Mutational analysis of a nanobody against a plant ACT-like domain protein

The target is a bHLH transcription factor ACT-like domain-containing protein from Myrtoideae, or possibly one domain of it: MANNTHRIRKKLANNTHRIRKRFALRRRKLQILQILANSKSVRKSSLVSDYLTNICKLKLKLEAIRREYSNLIAVKKRCLLLLENMREPKVKVQKIGDKFEVKVECERREDGLVSILEVLEEMGLDVLQATVSCDHFFSMEALVVAQDQALEASDVAQAILKAIEKQVGEDLVT

The starting binder is a nanobody (VHH): DVQLQASGGGSVQAGGSLRLSCVASQNVFTGGYAGWYRQVPGSQRERVALIVRDYELYAGSVEGRFTISRDNAKNSIYLQMNNLKPEDSAVYYCRAGRGGSYWGQGTQVTVSS

The predicted pose of the binder on its target:
Amino acid sequence: MANNTHRIRKKLANNTHRIRKRFALRRRKLQILQILANSKSVRKSSLVSDYLTNICKLKLKLEAIRREYSNLIAVKKRCLLLLENMREPKVKVQKIGDKFEVKVECERREDGLVSILEVLEEMGLDVLQATVSCDHFFSMEALVVAQDQALEASDVAQAILKAIEKQVGEDLVT
Amino acid sequence: DVQLQASGGGSVQAGGSLRLSCVASQNVFTGGYAGWYRQVPGSQRERVALIVRDYELYAGSVEGRFTISRDNAKNSIYLQMNNLKPEDSAVYYCRAGRGGSYWGQGTQVTVSS
Repeated sequence: MANNTHRIRKKLANNTHRIRKRFALRRRKLQILQILANSKSVRKSSLVSDYLTNICKLKLKLEAIRREYSNLIAVKKRCLLLLENMREPKVKVQKIGDKFEVKVECERREDGLVSILEVLEEMGLDVLQATVSCDHFFSMEALVVAQDQALEASDVAQAILKAIEKQVGEDLVT
Repeated sequence: DVQLQASGGGSVQAGGSLRLSCVASQNVFTGGYAGWYRQVPGSQRERVALIVRDYELYAGSVEGRFTISRDNAKNSIYLQMNNLKPEDSAVYYCRAGRGGSYWGQGTQVTVSS
């Protein structure tokens, strides 16, 4: 019986302290609200500090955006330079009797010659003569003979151009 | 002797579609070039589409409308012709260039305006 009475009193005292703390916190909040409502000097100083903090945050965000913008401009400029520096493929084919004179100029590539020779082989064109240069760009001049008389120079030129263009697309992906 | 059998021609209205087929008696579409040509009376035969390796070539007048394809298992090539125009009217010939020059007998395509 004595332990239960002591526990009940302790519980009541704790509840009284909790109620007092809540009332003191509410009174403190009301005092703070009254001070804010009646004091321009304190409110101005706190509000100015909040505005200065927000200004700093906005400046940091602006600096981050400016840095990102500069990075994107640099990437765009490099992409435009790569596109401008891409040598557009030039393929000229002229039929001379039963032979074709093939002239190719394009960007230098590791397997560019092999791709062109494979196209010529698939089209039944035998290479009689070829001159190849790989200095700054790929250049090829070849004389080929057709096994198939129905082939036109434009078909040969388009097939070679497609082979070159496919290789450019594959490099951009890898 | 290699024989190419072309089929699928016919009459359609402008804007219509046709699918041409060409079946070879032997495997002549693998490892060479193959394609479709067309001819109007009084004109030279012109290239419509070719397959060379994995490259497809089209005449400028049909690009975006026609599609060539190859099925090596069936010894066949096809020409899907969409959005047909009266100027597409011709006899269409299939061709194979492996081990020689082989032509189909032709199939008539007629497009009404």

Residues are numbered sequentially along each chain, not by an antibody scheme. The target site comprises two helical stretches, Glu118 to Met123 and Asp155 to Lys166, and a loop around Asp148. It mixes charged side chains with the nonpolar Val119, Met123, Leu151, Ala159 and Ala163. The nanobody's CDR2 lies against the helices, CDR3 meets the loop, and Tyr33 of CDR1 touches both regions.

All structures and binding changes are computational predictions, not laboratory measurements. Each mutant is made from and compared with the working design, the best one up to that point.

(1) D54N neutralizes a CDR2 aspartate that forms a salt bridge with target Lys166. The mutant ranks about the same and is not kept. Asn54 hydrogen-bonds to target Glu170 instead, and binder Arg47 gains packing against target Asp155, which may offset the lost charge pair.

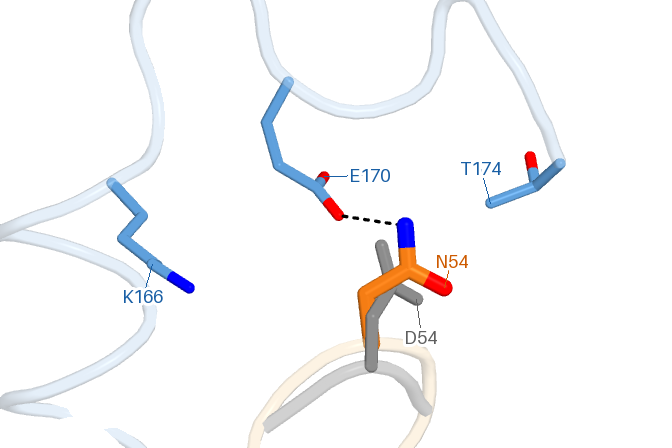
D54N is shown with target Lys166, Glu170 and Thr174, with the old side chain in gray, the new one in orange and target residues in blue. Throughout, dashed lines are the polar contacts of just the one model drawn; the description keeps to bonds found in a majority of the models.

(2) R95E reverses the charge of a CDR3 arginine that pairs with target Asp148 and rests against Ala150. The mutation is predicted to impair binding and is dropped. The nanobody can no longer be placed reliably, plausibly because a glutamate repels the aspartate that arginine attracts.

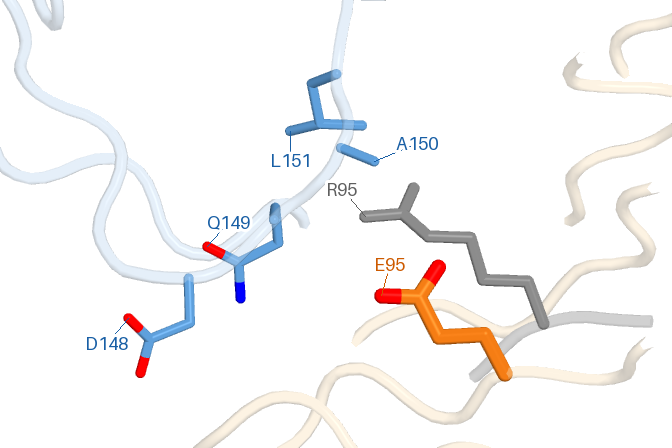
R95E is shown with target Asp148, Gln149, Ala150 and Leu151.

(3) G32Y and V52K replace a CDR1 glycine that grazes target Glu122 and a CDR2 valine that sits against target Met123. The mutant ranks worse and is set aside. Its binding position is uncertain. Either a charge beside the nonpolar methionine or a bulky ring in place of glycine could be responsible.

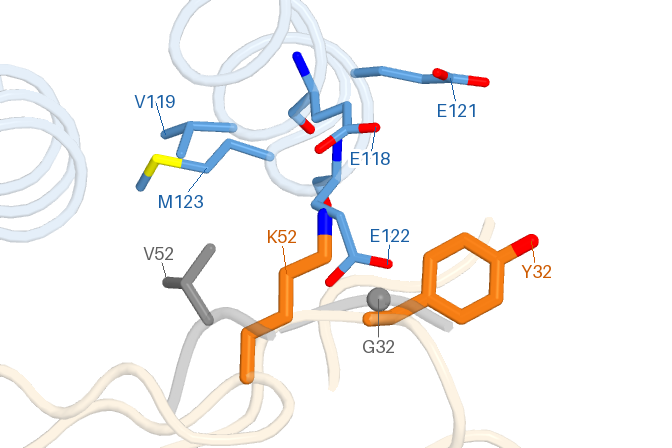
G32Y and V52K are laid onto the earlier design's pose, near target Glu118, Val119, Glu122 and Met123.

(4) L50Y enlarges a CDR2 leucine that lies against target Asp155. The change is expected to hurt, so leucine stays. No dependable arrangement of the complex emerges, perhaps because the ring is too large for the space beside the helix.

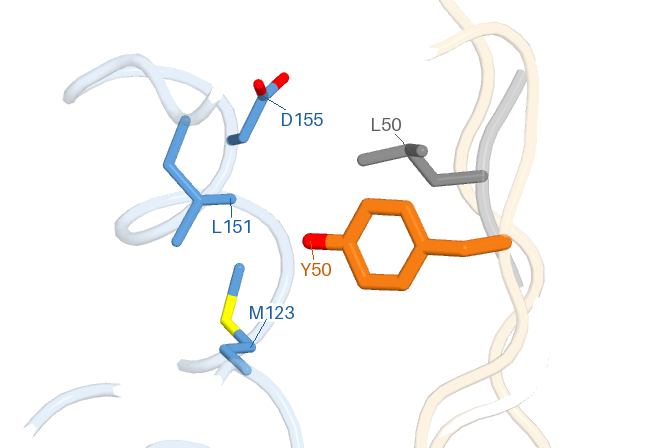
L50Y is shown with target Met123, Leu151 and Asp155.

(5) L57F and Y58K alter neighbors in CDR2, where Leu57 covers target Gln158, Ala159 and Lys162, and Tyr58 only brushes Gln158. The pair is predicted to impair binding and is discarded. The complex is too uncertain to yield new contacts, and the effect of the larger side chain at 57 cannot be separated from that of the charge at 58.

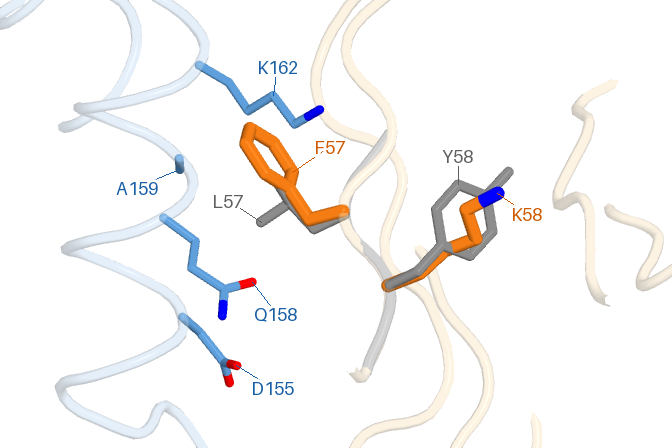
L57F and Y58K are laid onto the earlier design's pose, beside target Asp155, Gln158, Ala159 and Lys162.

(6) L57P changes only the leucine that contacts target Gln158, Ala159 and Lys162. This mutant ranks worse and is not kept. It has no well-defined position on the target. Proline restricts the backbone and lacks an amide hydrogen, so it may distort this part of CDR2.

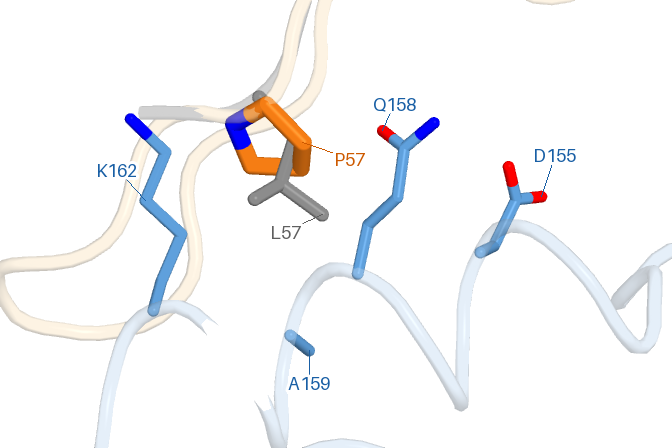
L57P is laid onto the earlier design's pose, beside target Asp155, Gln158, Ala159 and Lys162.

(7) E56A and L57S shorten two CDR2 side chains: Glu56, in marginal contact with target Lys162, and the same helix-facing leucine. Predicted binding is essentially unchanged, and the working design stands. The nanobody shifts, with Ser57 hydrogen-bonding to target Asp155 and Ala56 making no consistent contact. Binder Tyr37 gains a hydrogen bond to target Asp148, and binder Arg53 trades packing at target Glu118 for packing at Val119 and a salt bridge to Glu122. Binder Arg47 and Tyr55 each give up a contact, so gains and losses appear to balance.

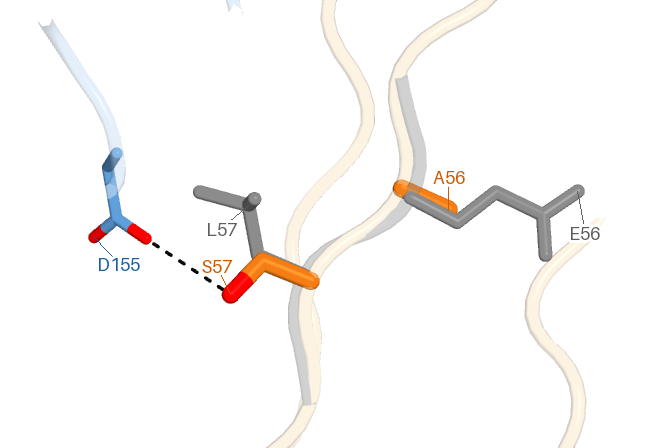
E56A and L57S are shown with target Asp155, with the old binder laid onto the new pose.

(8) G97F puts an aromatic ring on a CDR3 glycine that has no consistent target contact. The mutation is predicted to improve binding and enters the working design. Phe97 lies against target Gln147 and Asp148, and this added coverage of the loop probably explains the gain. Binder Leu57 also reaches target Asp155, and the backbone of binder Tyr58 hydrogen-bonds to target Gln158. Binder Arg47 and Ser101 lose their hydrogen bonds to target Gln158 and Asp148, respectively.

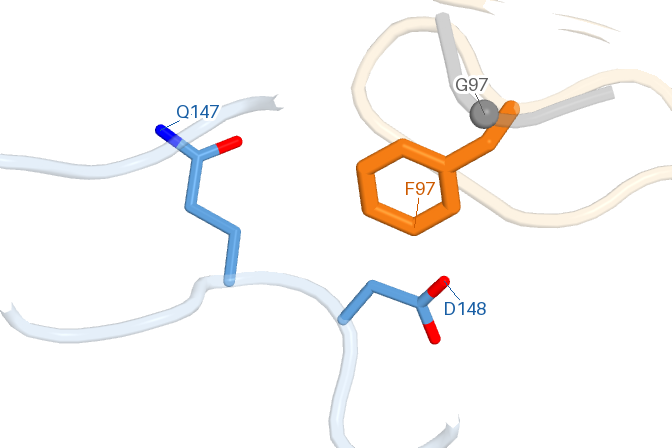
G97F is shown with target Gln147 and Asp148.

(9) E56M replaces a CDR2 glutamate whose backbone now hydrogen-bonds to target Lys162. The mutant ranks level with the working design and is not adopted. Met56 only skims that lysine, suggesting that the side chain here contributes little.

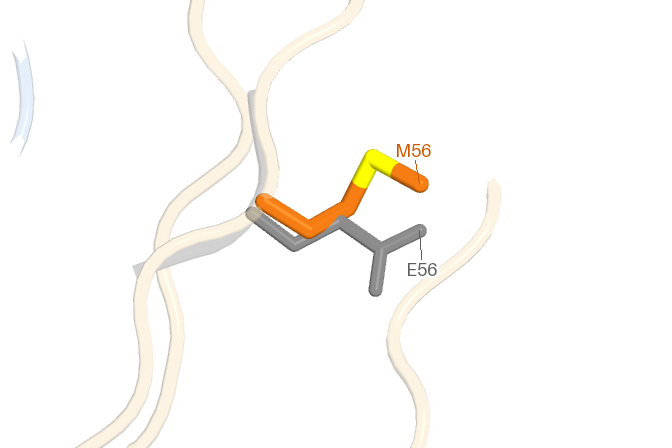
E56M is shown with no target residue near enough to draw.

(10) Y33F and F97N change two aromatic residues. Tyr33 in CDR1 contacts target Met123, Asp148 and Leu151 and hydrogen-bonds to Asp148, while Phe97 in CDR3 covers target Gln147 and Asp148. The mutant ranks far worse, and both residues are retained. No reliable binding mode remains. Removing the tyrosine hydroxyl and the ring at 97 together probably loosens the hold on the target loop, though each mutation's share is unknown.

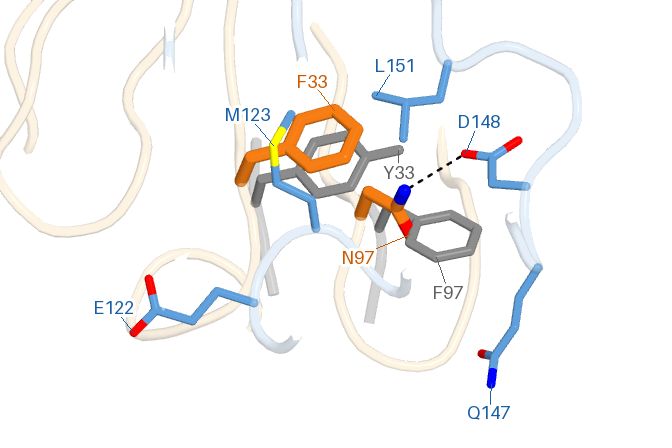
Y33F and F97N are shown with target Glu122, Met123, Gln147, Asp148 and Leu151.

(11) R53L removes the charge from a CDR2 arginine that rests on target Glu122 in the working design. The mutation is expected to hurt and is dropped. Leu53 touches target Glu118, Val119 and Glu122, but the nanobody shifts and its Tyr33 loses packing against target Asp148. That displacement may outweigh the wider local contact.

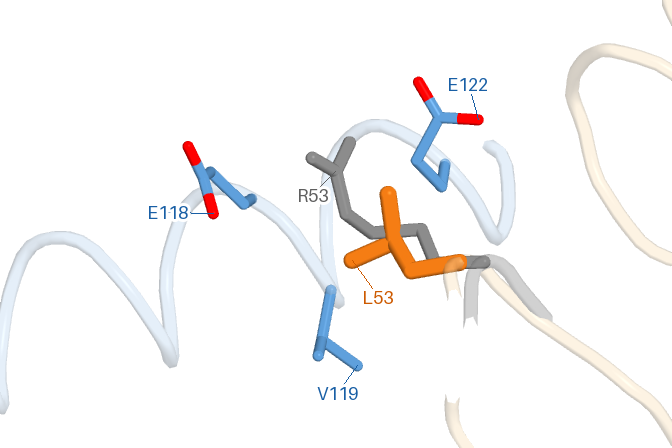
R53L is shown with target Glu118, Val119 and Glu122.

(12) R53I exchanges the same arginine, beside target Glu122, for a beta-branched nonpolar residue. Predicted binding hardly changes, and arginine stays. Ile53 reaches the same target residues as leucine without the shift. This suggests that the leucine result reflects side-chain shape and not simply the loss of charge.

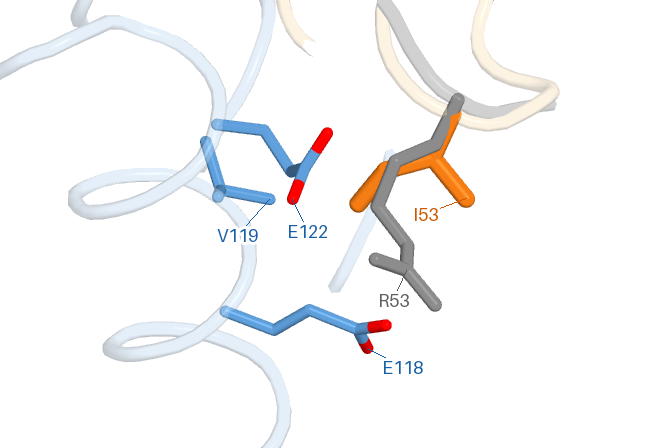
R53I is shown with target Glu118, Val119 and Glu122.

(13) R53K and S101A replace the arginine next to target Glu122 and a CDR3 serine that no longer has a consistent target contact. The mutant ranks better and becomes the working design. Lys53 keeps the contact with Glu122 and forms a salt bridge with target Glu118, while Ala101 has no regular partner. A lysine well matched to this acidic patch is the likelier cause, but neither mutation is tested alone.

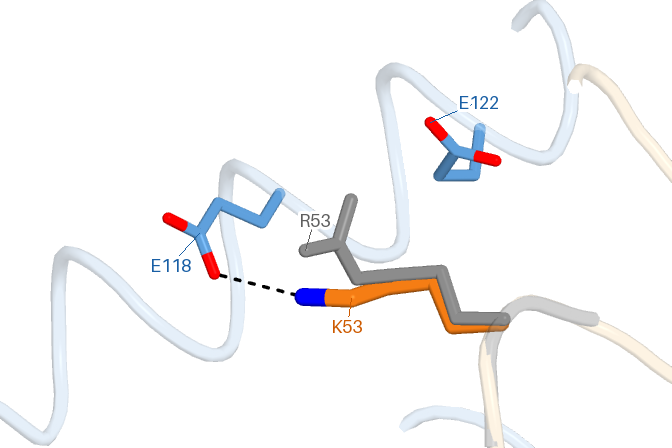
R53K is shown with target Glu118 and Glu122.

(14) F97R substitutes a positive side chain for the CDR3 ring on target Gln147 and Asp148. It is predicted to impair binding, so phenylalanine is kept. Arg97 touches the same residues, and the contacts alone do not explain the loss. A rigid ring may fit better than a flexible arginine that gains no salt bridge.

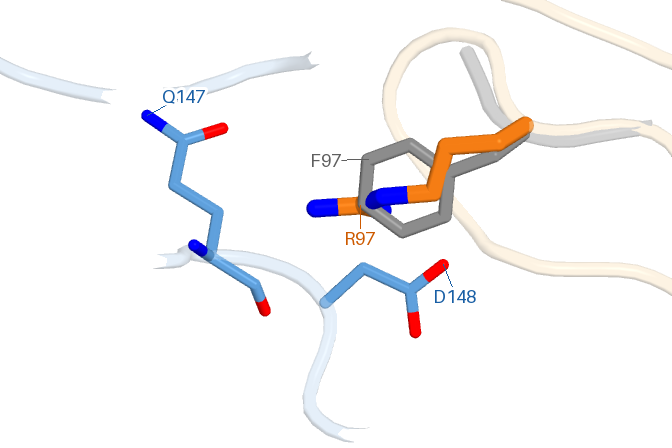
F97R is shown with target Gln147 and Asp148.

(15) G32N adds a small polar side chain to the CDR1 glycine, whose backbone now hydrogen-bonds to target Glu122. The mutation is expected to help and is carried forward. Asn32 itself only grazes Glu122, but binder Tyr33 gains a backbone-to-backbone hydrogen bond with that residue while losing packing against target Asp148. Binder Val52 and Arg47 add packing against target Val119 and Asp155, respectively. The benefit therefore seems indirect, arising from how other residues settle.

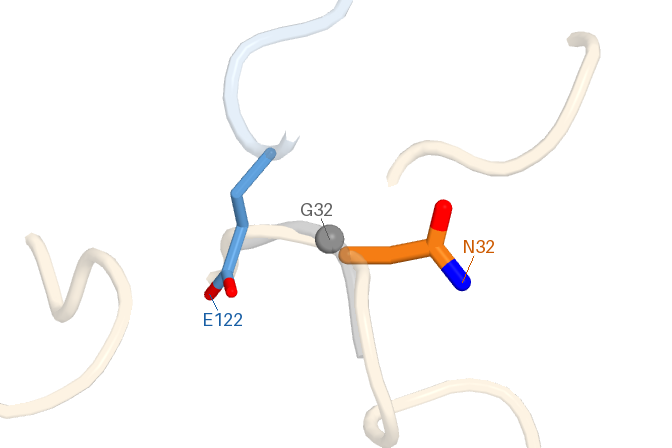
G32N is shown with target Glu122.

(16) E56A and R98K change the CDR2 glutamate that lightly touches target Lys162 and a CDR3 arginine with no persistent target contact. The mutant ranks about the same and is not adopted. Ala56 still just reaches the lysine and Lys98 finds no steady partner, consistent with both positions being peripheral.

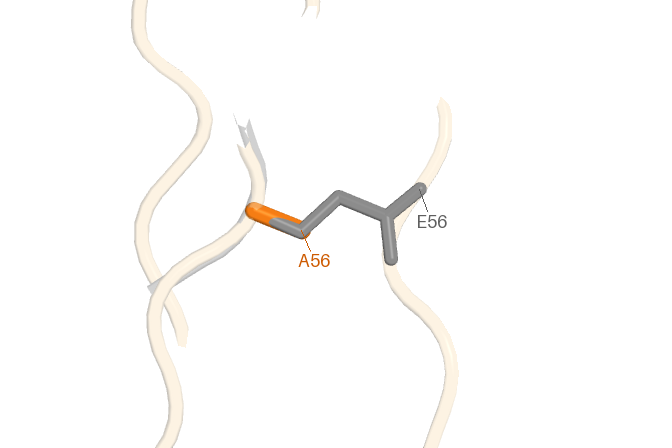
E56A is shown with no target residue near enough to draw.

The best design overall is mutant 15, which carries G32N, R53K, G97F and S101A. It ranks far better than the start, and its interface is predicted with moderate confidence.

Its sequence is: DVQLQASGGGSVQAGGSLRLSCVASQNVFTGNYAGWYRQVPGSQRERVALIVKDYELYAGSVEGRFTISRDNAKNSIYLQMNNLKPEDSAVYYCRAFRGGAYWGQGTQVTVSS

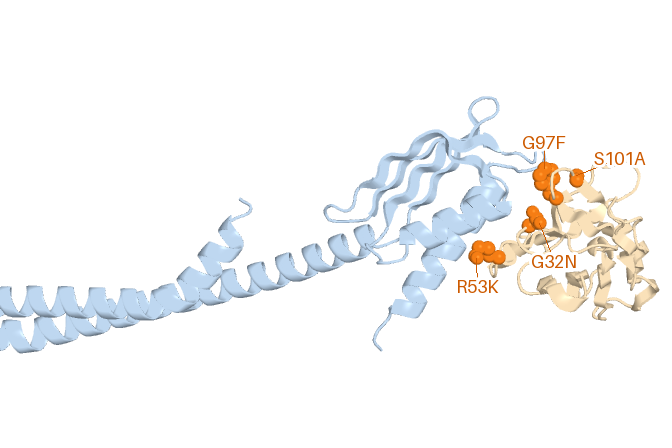
The final complex is shown with the target in pale blue, the binder in pale orange and the side chains that differ from the start as orange spheres.

The predictions favor a binder that meets this target's acidic residues with well-placed positive charges. Binder Arg47, Lys53, Arg70 and Arg95 pair with target Asp155, Glu118, Glu122 and Asp148, respectively. Nonpolar and aromatic side chains cover the helices: binder Val52 on target Val119 and Met123, Leu50 against target Asp155, and Tyr55 and Leu57 along target Gln158 to Lys166. At the target loop, the favored binder residues are a phenylalanine at 97 and a tyrosine at 33 that hydrogen-bonds to Asp148, with asparagine preferred to glycine at neighboring position 32.

Binder positions 54, 56 and 98 tolerate the substitutions tried, as does 57 when serine accompanies E56A. The predictions disfavor glutamate at 95, tyrosine at 50, proline at 57, leucine at 53 and arginine at 97. They also disfavor the pairs G32Y with V52K, L57F with Y58K and especially Y33F with F97N, although these combinations do not establish the cost of each mutation alone.